# Shaping a minibinder for Immunity protein 26

A phenylalanine flanked on one side by two glycines sits in a loop of Immunity protein 26, a protein from Pseudomonadota. It belongs to the site where a 66-residue minibinder lays a strand alongside the target's backbone. All structures and binding effects described here are computed, and none is measured.

Target sequence, possibly a single domain: MRRKQKIEVVQAFEPSRKHIRAGDVFIYRMSNGLDYYGLVAKHKFDLGGFKNCLLLYFFDATAQDVEINELSVRKHGLLFAPTLGGSECWREGYFSTLRRVELTGEMVYPNHYFKYPQGIADENINLVDKPDPSIPIGYAAYPVGLTLLDYIEDSLN

Starting binder: METYNSFEEAVEAAERRLRELGYDVNHPPSSRPKGRPLSFVIYLLLSNSPDARFYVEIFDENGEEI

A model of the two together, with the target as the first chain:
Amino acid sequence: MRRKQKIEVVQAFEPSRKHIRAGDVFIYRMSNGLDYYGLVAKHKFDLGGFKNCLLLYFFDATAQDVEINELSVRKHGLLFAPTLGGSECWREGYFSTLRRVELTGEMVYPNHYFKYPQGIADENINLVDKPDPSIPIGYAAYPVGLTLLDYIEDSLN
Amino acid sequence: METYNSFEEAVEAAERRLRELGYDVNHPPSSRPKGRPLSFVIYLLLSNSPDARFYVEIFDENGEEI
């Protein structure tokens, strides 16, 4: 079957086993030739029973239009809410780290919220009745392996 | 819905199911079948509890739950 309307993340980069840390700005390339920015907002991040995760942002911003020092959660927003992940997309050559930056208040949300069956909670699993509406609500969920590519593709198609 | 006591148990159960259905879960460590990607997500039902529960959602390339 032919996918005329859908763009995909391309395996465009050298596989990497380098350590991934908070402040790493990375790109991934779509089949339409655009490179989108991602950011490692946290590393060694625990959320309840999920241990030693990355917390990842996927900006609605391309390297063709935006410089790294312009990245802003208020100006650009995210393709989807901050998401837990691991190193698979780097190891498989889908993500490529450009450089490590010092995280600023423009680049990251001051809080992170996650949805559970019981309600919405913060990073410390404290239920929150009225989360700040300017902050996206993610899921208390871990996409295994390369499932993050599906999230990206769902957001851009 | 089957739930598990740990993340590792949830992953092991899901990977066994995927292998039985013929998916390549080995190298690279990927749940992507030939053609269309497989969505593979682990959710936390209970948090901060010694009885924390996890469940698994896997969707095939047609969007049908496995």
């Amino acid at each position: 079957m032919r996918r005329k309307q859908k763009i995909e993340v391309v395996q465009a980069f050298e596989p990497s086993r380098k350590h991934i840390r908070a402040g790493d700005v990375f790109i991934y390339r779509m089949s339409n030739g655009l490179d989108y920015y991602g950011l490692v907002a946290k590393h060694k991040f625990d959320l309840g029973g999920f241990k030693n995760c990355l917390l990842l942002y996927f900006f609605d911003a391309t390297a063709q239009d935006v410089e790294i020092n312009e990245l802003s959660v208020r100006k650009h927003g995210l393709l989807f809410a901050p998401t837990l992940g691991g190193s698979e997309c780097w190891r498989e050559g889908y993500f490529s780290t450009l450089r490590r930056v010092e995280l600023t208040g423009e680049m990251v949300y001051p809080n992170h919220y996650f949805k559970y069956p019981q309600g919405i909670a913060d990073e410390n699993i404290n239920l929150v009745d009225k989360p700040d509406p300017s902050i996206p609500i993610g899921y208390a969920a871990y996409p295994v392996g390369l499932t993050l590519l599906d999230y990206i593709e769902d957001s851009l198609n | 819905m089957e739930t598990y006591n740990s993340f590792e148990e949830a992953v092991e159960a899901a990977e066994r199911r995927l292998r039985e259905l013929g998916y390549d879960v080995n190298h690279p460590p990927s749940s992507r079948p030939k053609g269309r990607p497989l969505s593979f997500v682990i959710y936390l039902l209970l948090s901060n509890s010694p009885d924390a529960r996890f469940y698994v959602e896997i969707f095939d390339e047609n969007g049908e739950e496995i």

Each design makes one replacement in the current lead, which at first is the starting binder.

## 1. I42→Y

Binder I42, in the first strand, rests against target F50 and V144 and forms a backbone hydrogen bond with Y142. Is predicted binding worse or better with I42→Y?

Far worse, and the lead stands. The variant has no reliable modelled placement, so its contacts are unknown. The space between F50 and V144 may not suit a large ring with a polar tip.

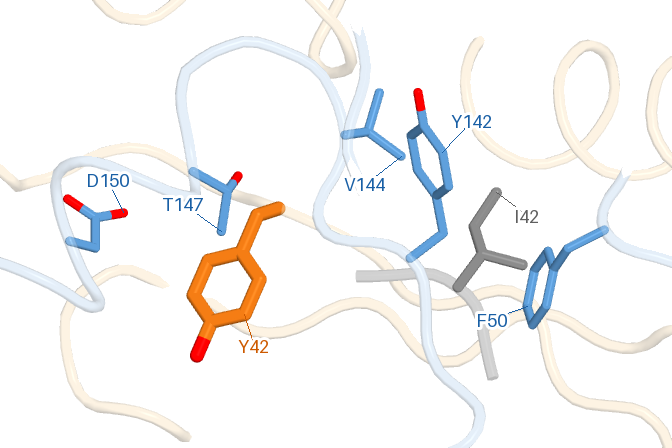
I42→Y is overlaid on the earlier pose near target F50, Y142 and V144, with the old side chain gray, the new one orange and target residues blue. Throughout, dashed lines are the polar contacts of just the one model drawn; a bond that most other predictions lack is treated as absent in the text.

## 2. R32→K

Binder loop residue R32 touches target L149 and forms a salt bridge with E153. Is the R32→K variant predicted to be a poorer binder than the current lead?

No, about equivalent, and it is not adopted. Lysine keeps the salt bridge but loses L149, suggesting that this contact adds little.

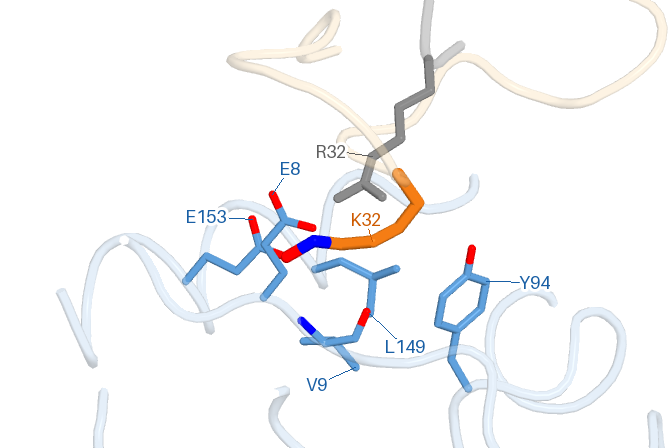
R32→K is shown near target L149 and E153, with the old binder overlaid on the new pose.

## 3. L45→F

L45, in the binder's first strand, lies against target P117. Does predicted binding rise after L45→F?

No, it stays roughly flat, so leucine remains. Phenylalanine meets the same proline and finds no further partner. Either nonpolar side chain seems able to cover this spot.

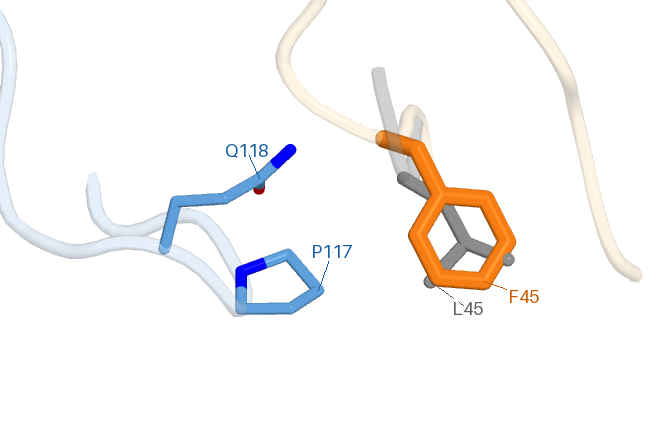
L45→F is shown beside target P117 and Q118.

## 4. S30→Y

Binder loop residue S30 has no consistent contact with the target. Is the S30→Y variant a stronger or weaker predicted binder than the current lead?

Stronger, and it becomes the lead. Tyrosine reaches target V144, probably covering nonpolar surface that serine is too short to reach.

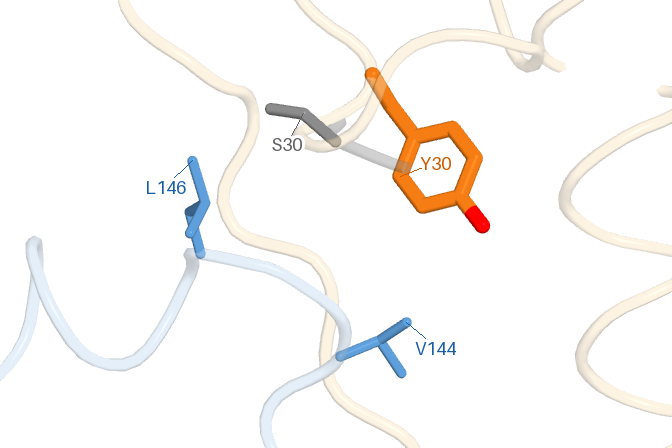
S30→Y is shown with target V144 and L146.

## 5. Y30→F

The binder's new Y30 leans on target V144. How does predicted binding shift, if at all, with Y30→F?

It shifts downward, so tyrosine stays. Phenylalanine does not hold the V144 contact. The two differ only by a hydroxyl, which may help position the ring, although no hydrogen bond to the target appears to explain this.

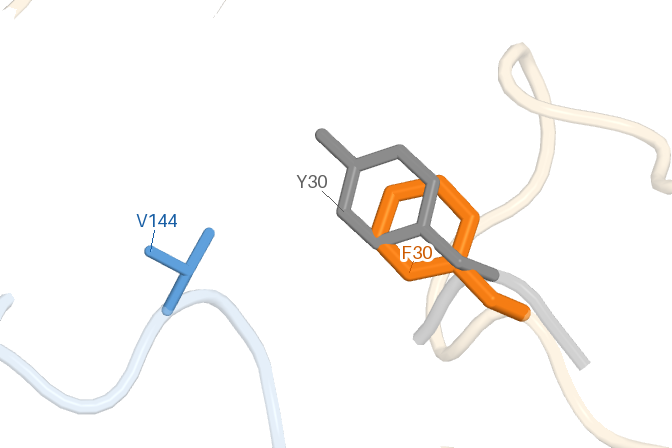
Y30→F is shown near target V144.

## 6. P29→S

P29, in the same binder loop, sits against target L146. Is binding expected to be worse or better with P29→S?

Better, and this design takes over as lead. Serine only grazes L146, but binder P28 now nestles against that leucine and forms a backbone hydrogen bond with it. Farther away, binder L46 gains target I125. Removing one of two consecutive prolines plausibly frees the loop to settle into a closer fit.

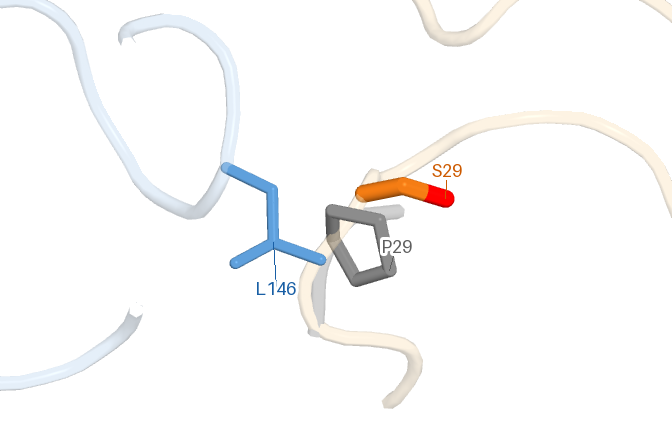
P29→S is shown beside target L146.

## 7. L44→F

Binder strand residue L44 contacts target F50 and Y116, and its backbone bonds to A140. Does L44→F make a poorer predicted binder than the current lead?

Yes, a much poorer one, and leucine is kept. The ring retains F50, and the backbone bond survives, but Y116 is exchanged for G48 and G49. Leucine apparently fits between the two aromatic residues in a way the larger, flat side chain cannot.

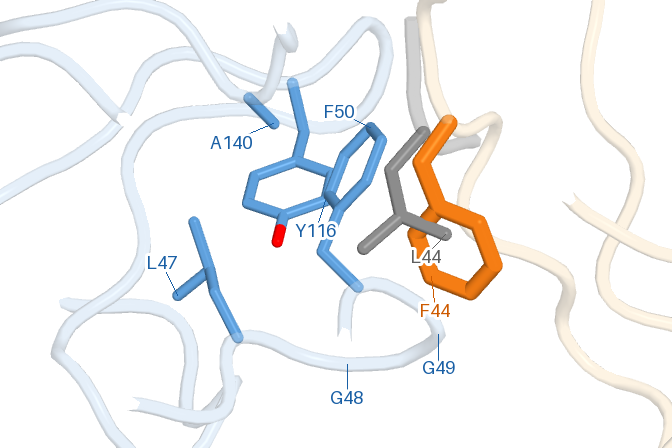
L44→F is shown among target G48, G49, F50, Y116 and A140.

## 8. F40→K

F40, in the binder's first strand, covers target V144 and makes backbone hydrogen bonds to V144 and T147. Does computed binding rise after F40→K?

No, it falls steeply, and the replacement is dropped. The variant cannot be placed on the target with confidence. A flexible, charged chain is probably a poor substitute for a broad nonpolar ring over valine.

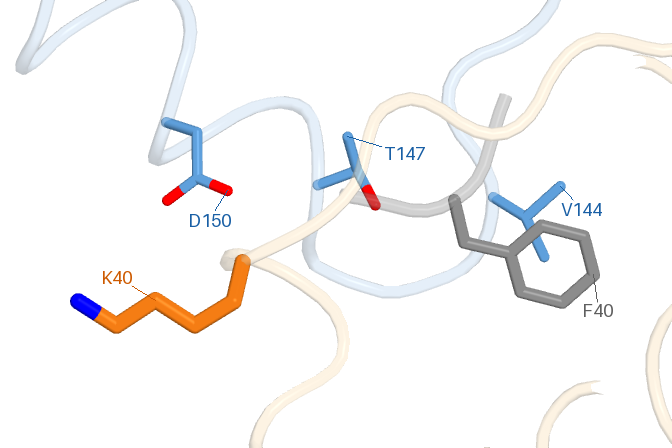
F40→K is overlaid on the earlier pose near target V144, T147 and D150.

## 9. I42→L

Binder I42 spans target F50 and V144, and leucine is its isomer. Is the I42→L variant expected to bind more strongly or more weakly than the current lead?

Much more weakly, so isoleucine stays. Leucine keeps F50 and the backbone bond to Y142 but loses V144. Binder R36 also loses a salt bridge with target D150 and moves away from the like-charged K6. Since the side chain's size is unchanged, the position of its branch probably matters.

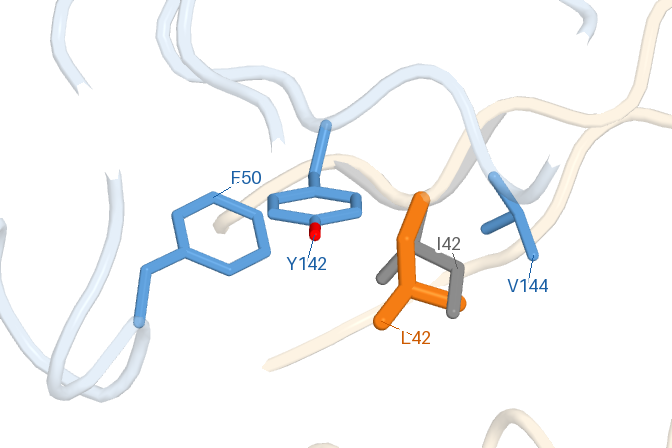
I42→L is shown with target F50, Y142 and V144.

## 10. F7→L

From the binder's first helix, F7 meets target F50 and Y142. Which way, if any, does modelled binding move with F7→L?

Sharply downward, leaving the lead unchanged. Leucine touches F50 but not Y142. The backbone bond from binder P28 to target L146 and the salt bridge from binder R36 to target D150 also disappear. A ring spanning both aromatics may steady the binder's overall position.

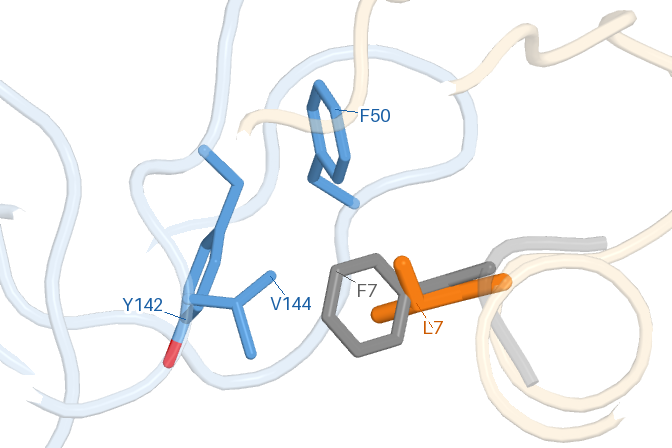
F7→L is shown near target F50, Y142 and V144.

## 11. I42→V

Binder I42 lies against target F50 and V144. Valine branches at the same point but is one carbon smaller. Is predicted binding worse or better with I42→V?

Far worse, and isoleucine is retained. No dependable bound arrangement emerges. Together with the tyrosine and leucine results, this suggests that the site selects for both isoleucine's length and its branching.

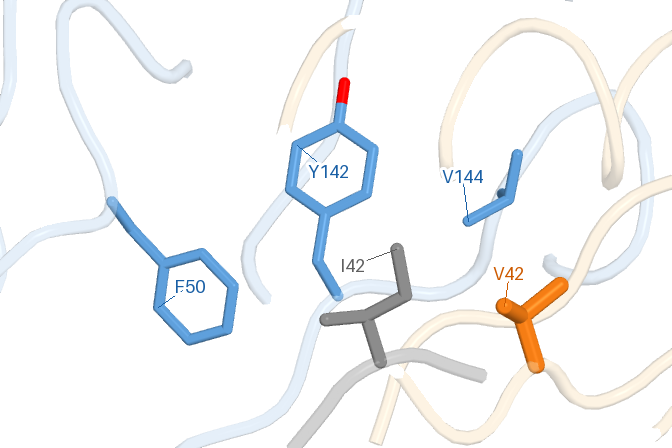
I42→V is overlaid on the earlier pose near target F50, Y142 and V144.

## 12. P28→L

In the current lead, binder loop residue P28 touches target E92 and L146 and shares a backbone hydrogen bond with L146. Is the P28→L variant predicted to be a poorer binder?

Yes, by a wide margin, and proline stays. Leucine makes no lasting target contact, and a regained salt bridge between binder R32 and target E153 does not compensate. Proline's rigid ring likely holds the backbone in the shape needed to meet L146.

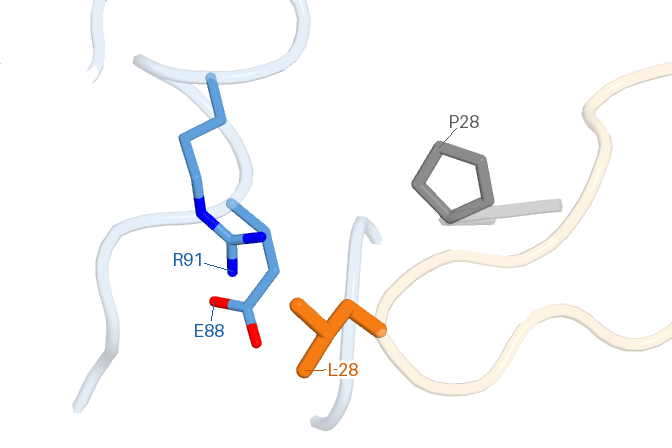
P28→L is shown near target E88 and R91, with the old binder overlaid on the new pose.

## 13. F54→R

F54, in the binder's second strand, lies over target G49 and F50. Does predicted binding rise after F54→R?

No, it drops greatly, and the lead is unchanged. Arginine still touches G49 and hydrogen-bonds to its backbone, but loses F50. Binder V41, Y43 and N48 gain contacts with target P143, Y139 and I125, respectively. Nonpolar cover for F50 appears to be worth more than these additions.

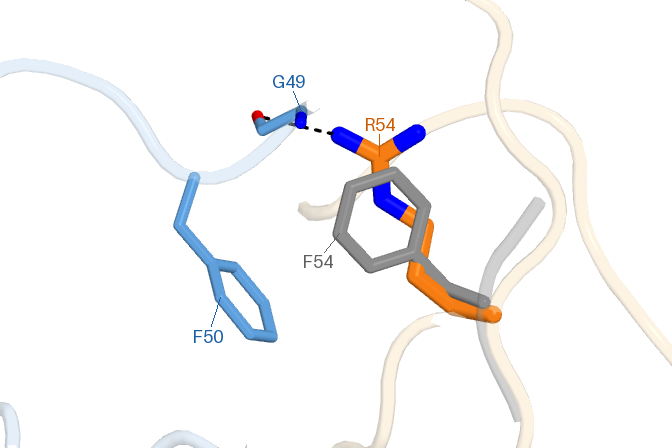
F54→R is shown beside target G49 and F50.

## 14. F40→G

Binder F40 offers its ring to target V144 and its backbone to V144 and T147. Is the F40→G variant a stronger or weaker modelled binder than the current lead?

Far weaker, and it is set aside. Both backbone bonds persist, but the side-chain contact is gone. Binder F7 gains target K51 and C53, and binder A14 gains V144, while binder P28 loses E92 and L146. As with lysine, losing the ring is the likely cause, and glycine's flexibility may add to the cost.

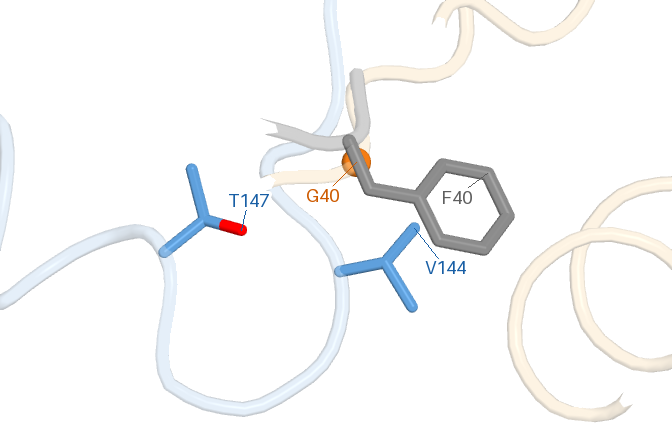
F40→G is shown with target V144 and T147.

## 15. S39→V

S39, in the binder's first strand, only brushes target T147 and D150. How does predicted binding shift, if at all, with S39→V?

It shifts upward, making this design the lead. Valine sits firmly against D150. It cannot pair with the aspartate's charge, so the benefit probably comes from a closer fit and from valine's preference for strands.

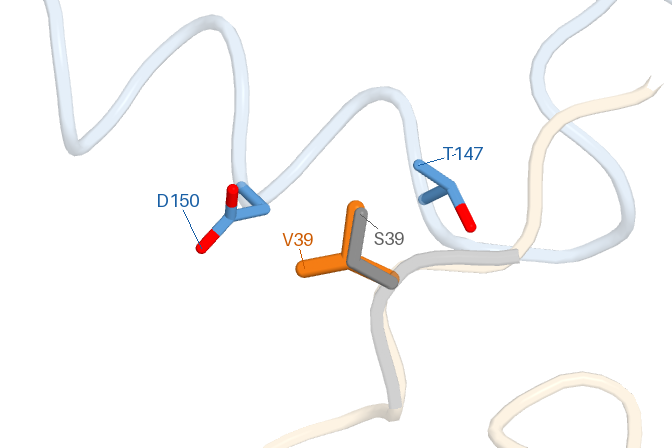
S39→V is shown near target T147 and D150.

## 16. V41→P

Binder strand residue V41 makes light contact with target A141, Y142, P143, T147 and Y151. Is binding expected to be worse or better with V41→P?

Much worse, so valine is kept. Proline skims Y142, P143 and Y151, and binder F7 gains target V144. These small changes do not explain the result. More likely, proline's constrained backbone and missing amide hydrogen disturb the strand between F40 and I42.

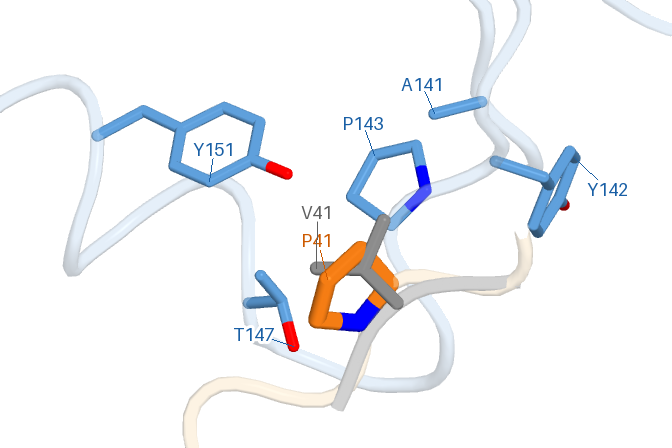
V41→P is shown with target A141, Y142, P143, T147 and Y151.

## The resulting design

The best design carries P29→S/S30→Y/S39→V. Its interface is modelled with confidence, and it is predicted to bind far better than the starting binder.

Final binder: METYNSFEEAVEAAERRLRELGYDVNHPSYSRPKGRPLVFVIYLLLSNSPDARFYVEIFDENGEEI

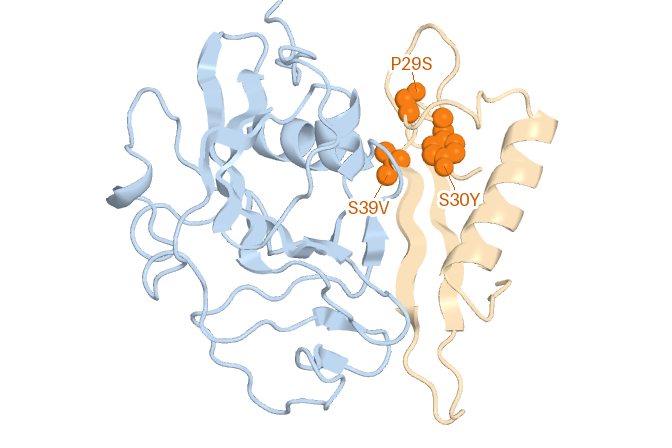
The final complex shows the target in pale blue and the binder in pale orange, with side chains that differ from the start as orange spheres.

## What this target wants

The predictions favor a binder strand whose positions 40, 42 and 44 form backbone hydrogen bonds with target V144, Y142 and A140. Their side chains need closely fitted nonpolar shapes: phenylalanine at 40 over V144, isoleucine at 42 between F50 and V144, and leucine at 44 between F50 and Y116. Binder F7 and F54 complete the cover around target F50.

Nearby, the models prefer binder proline at 28 against target L146, serine over proline at 29, tyrosine at 30 against V144, and valine at 39 against D150. Binder position 32 accepts either arginine or lysine, and 45 either leucine or phenylalanine.

The predictions argue against putting a charge at binder position 40 or 54, shrinking the rings at 7 or 40, enlarging 44, or placing proline at 41. At 42, even isoleucine's closest relatives carry a large predicted cost.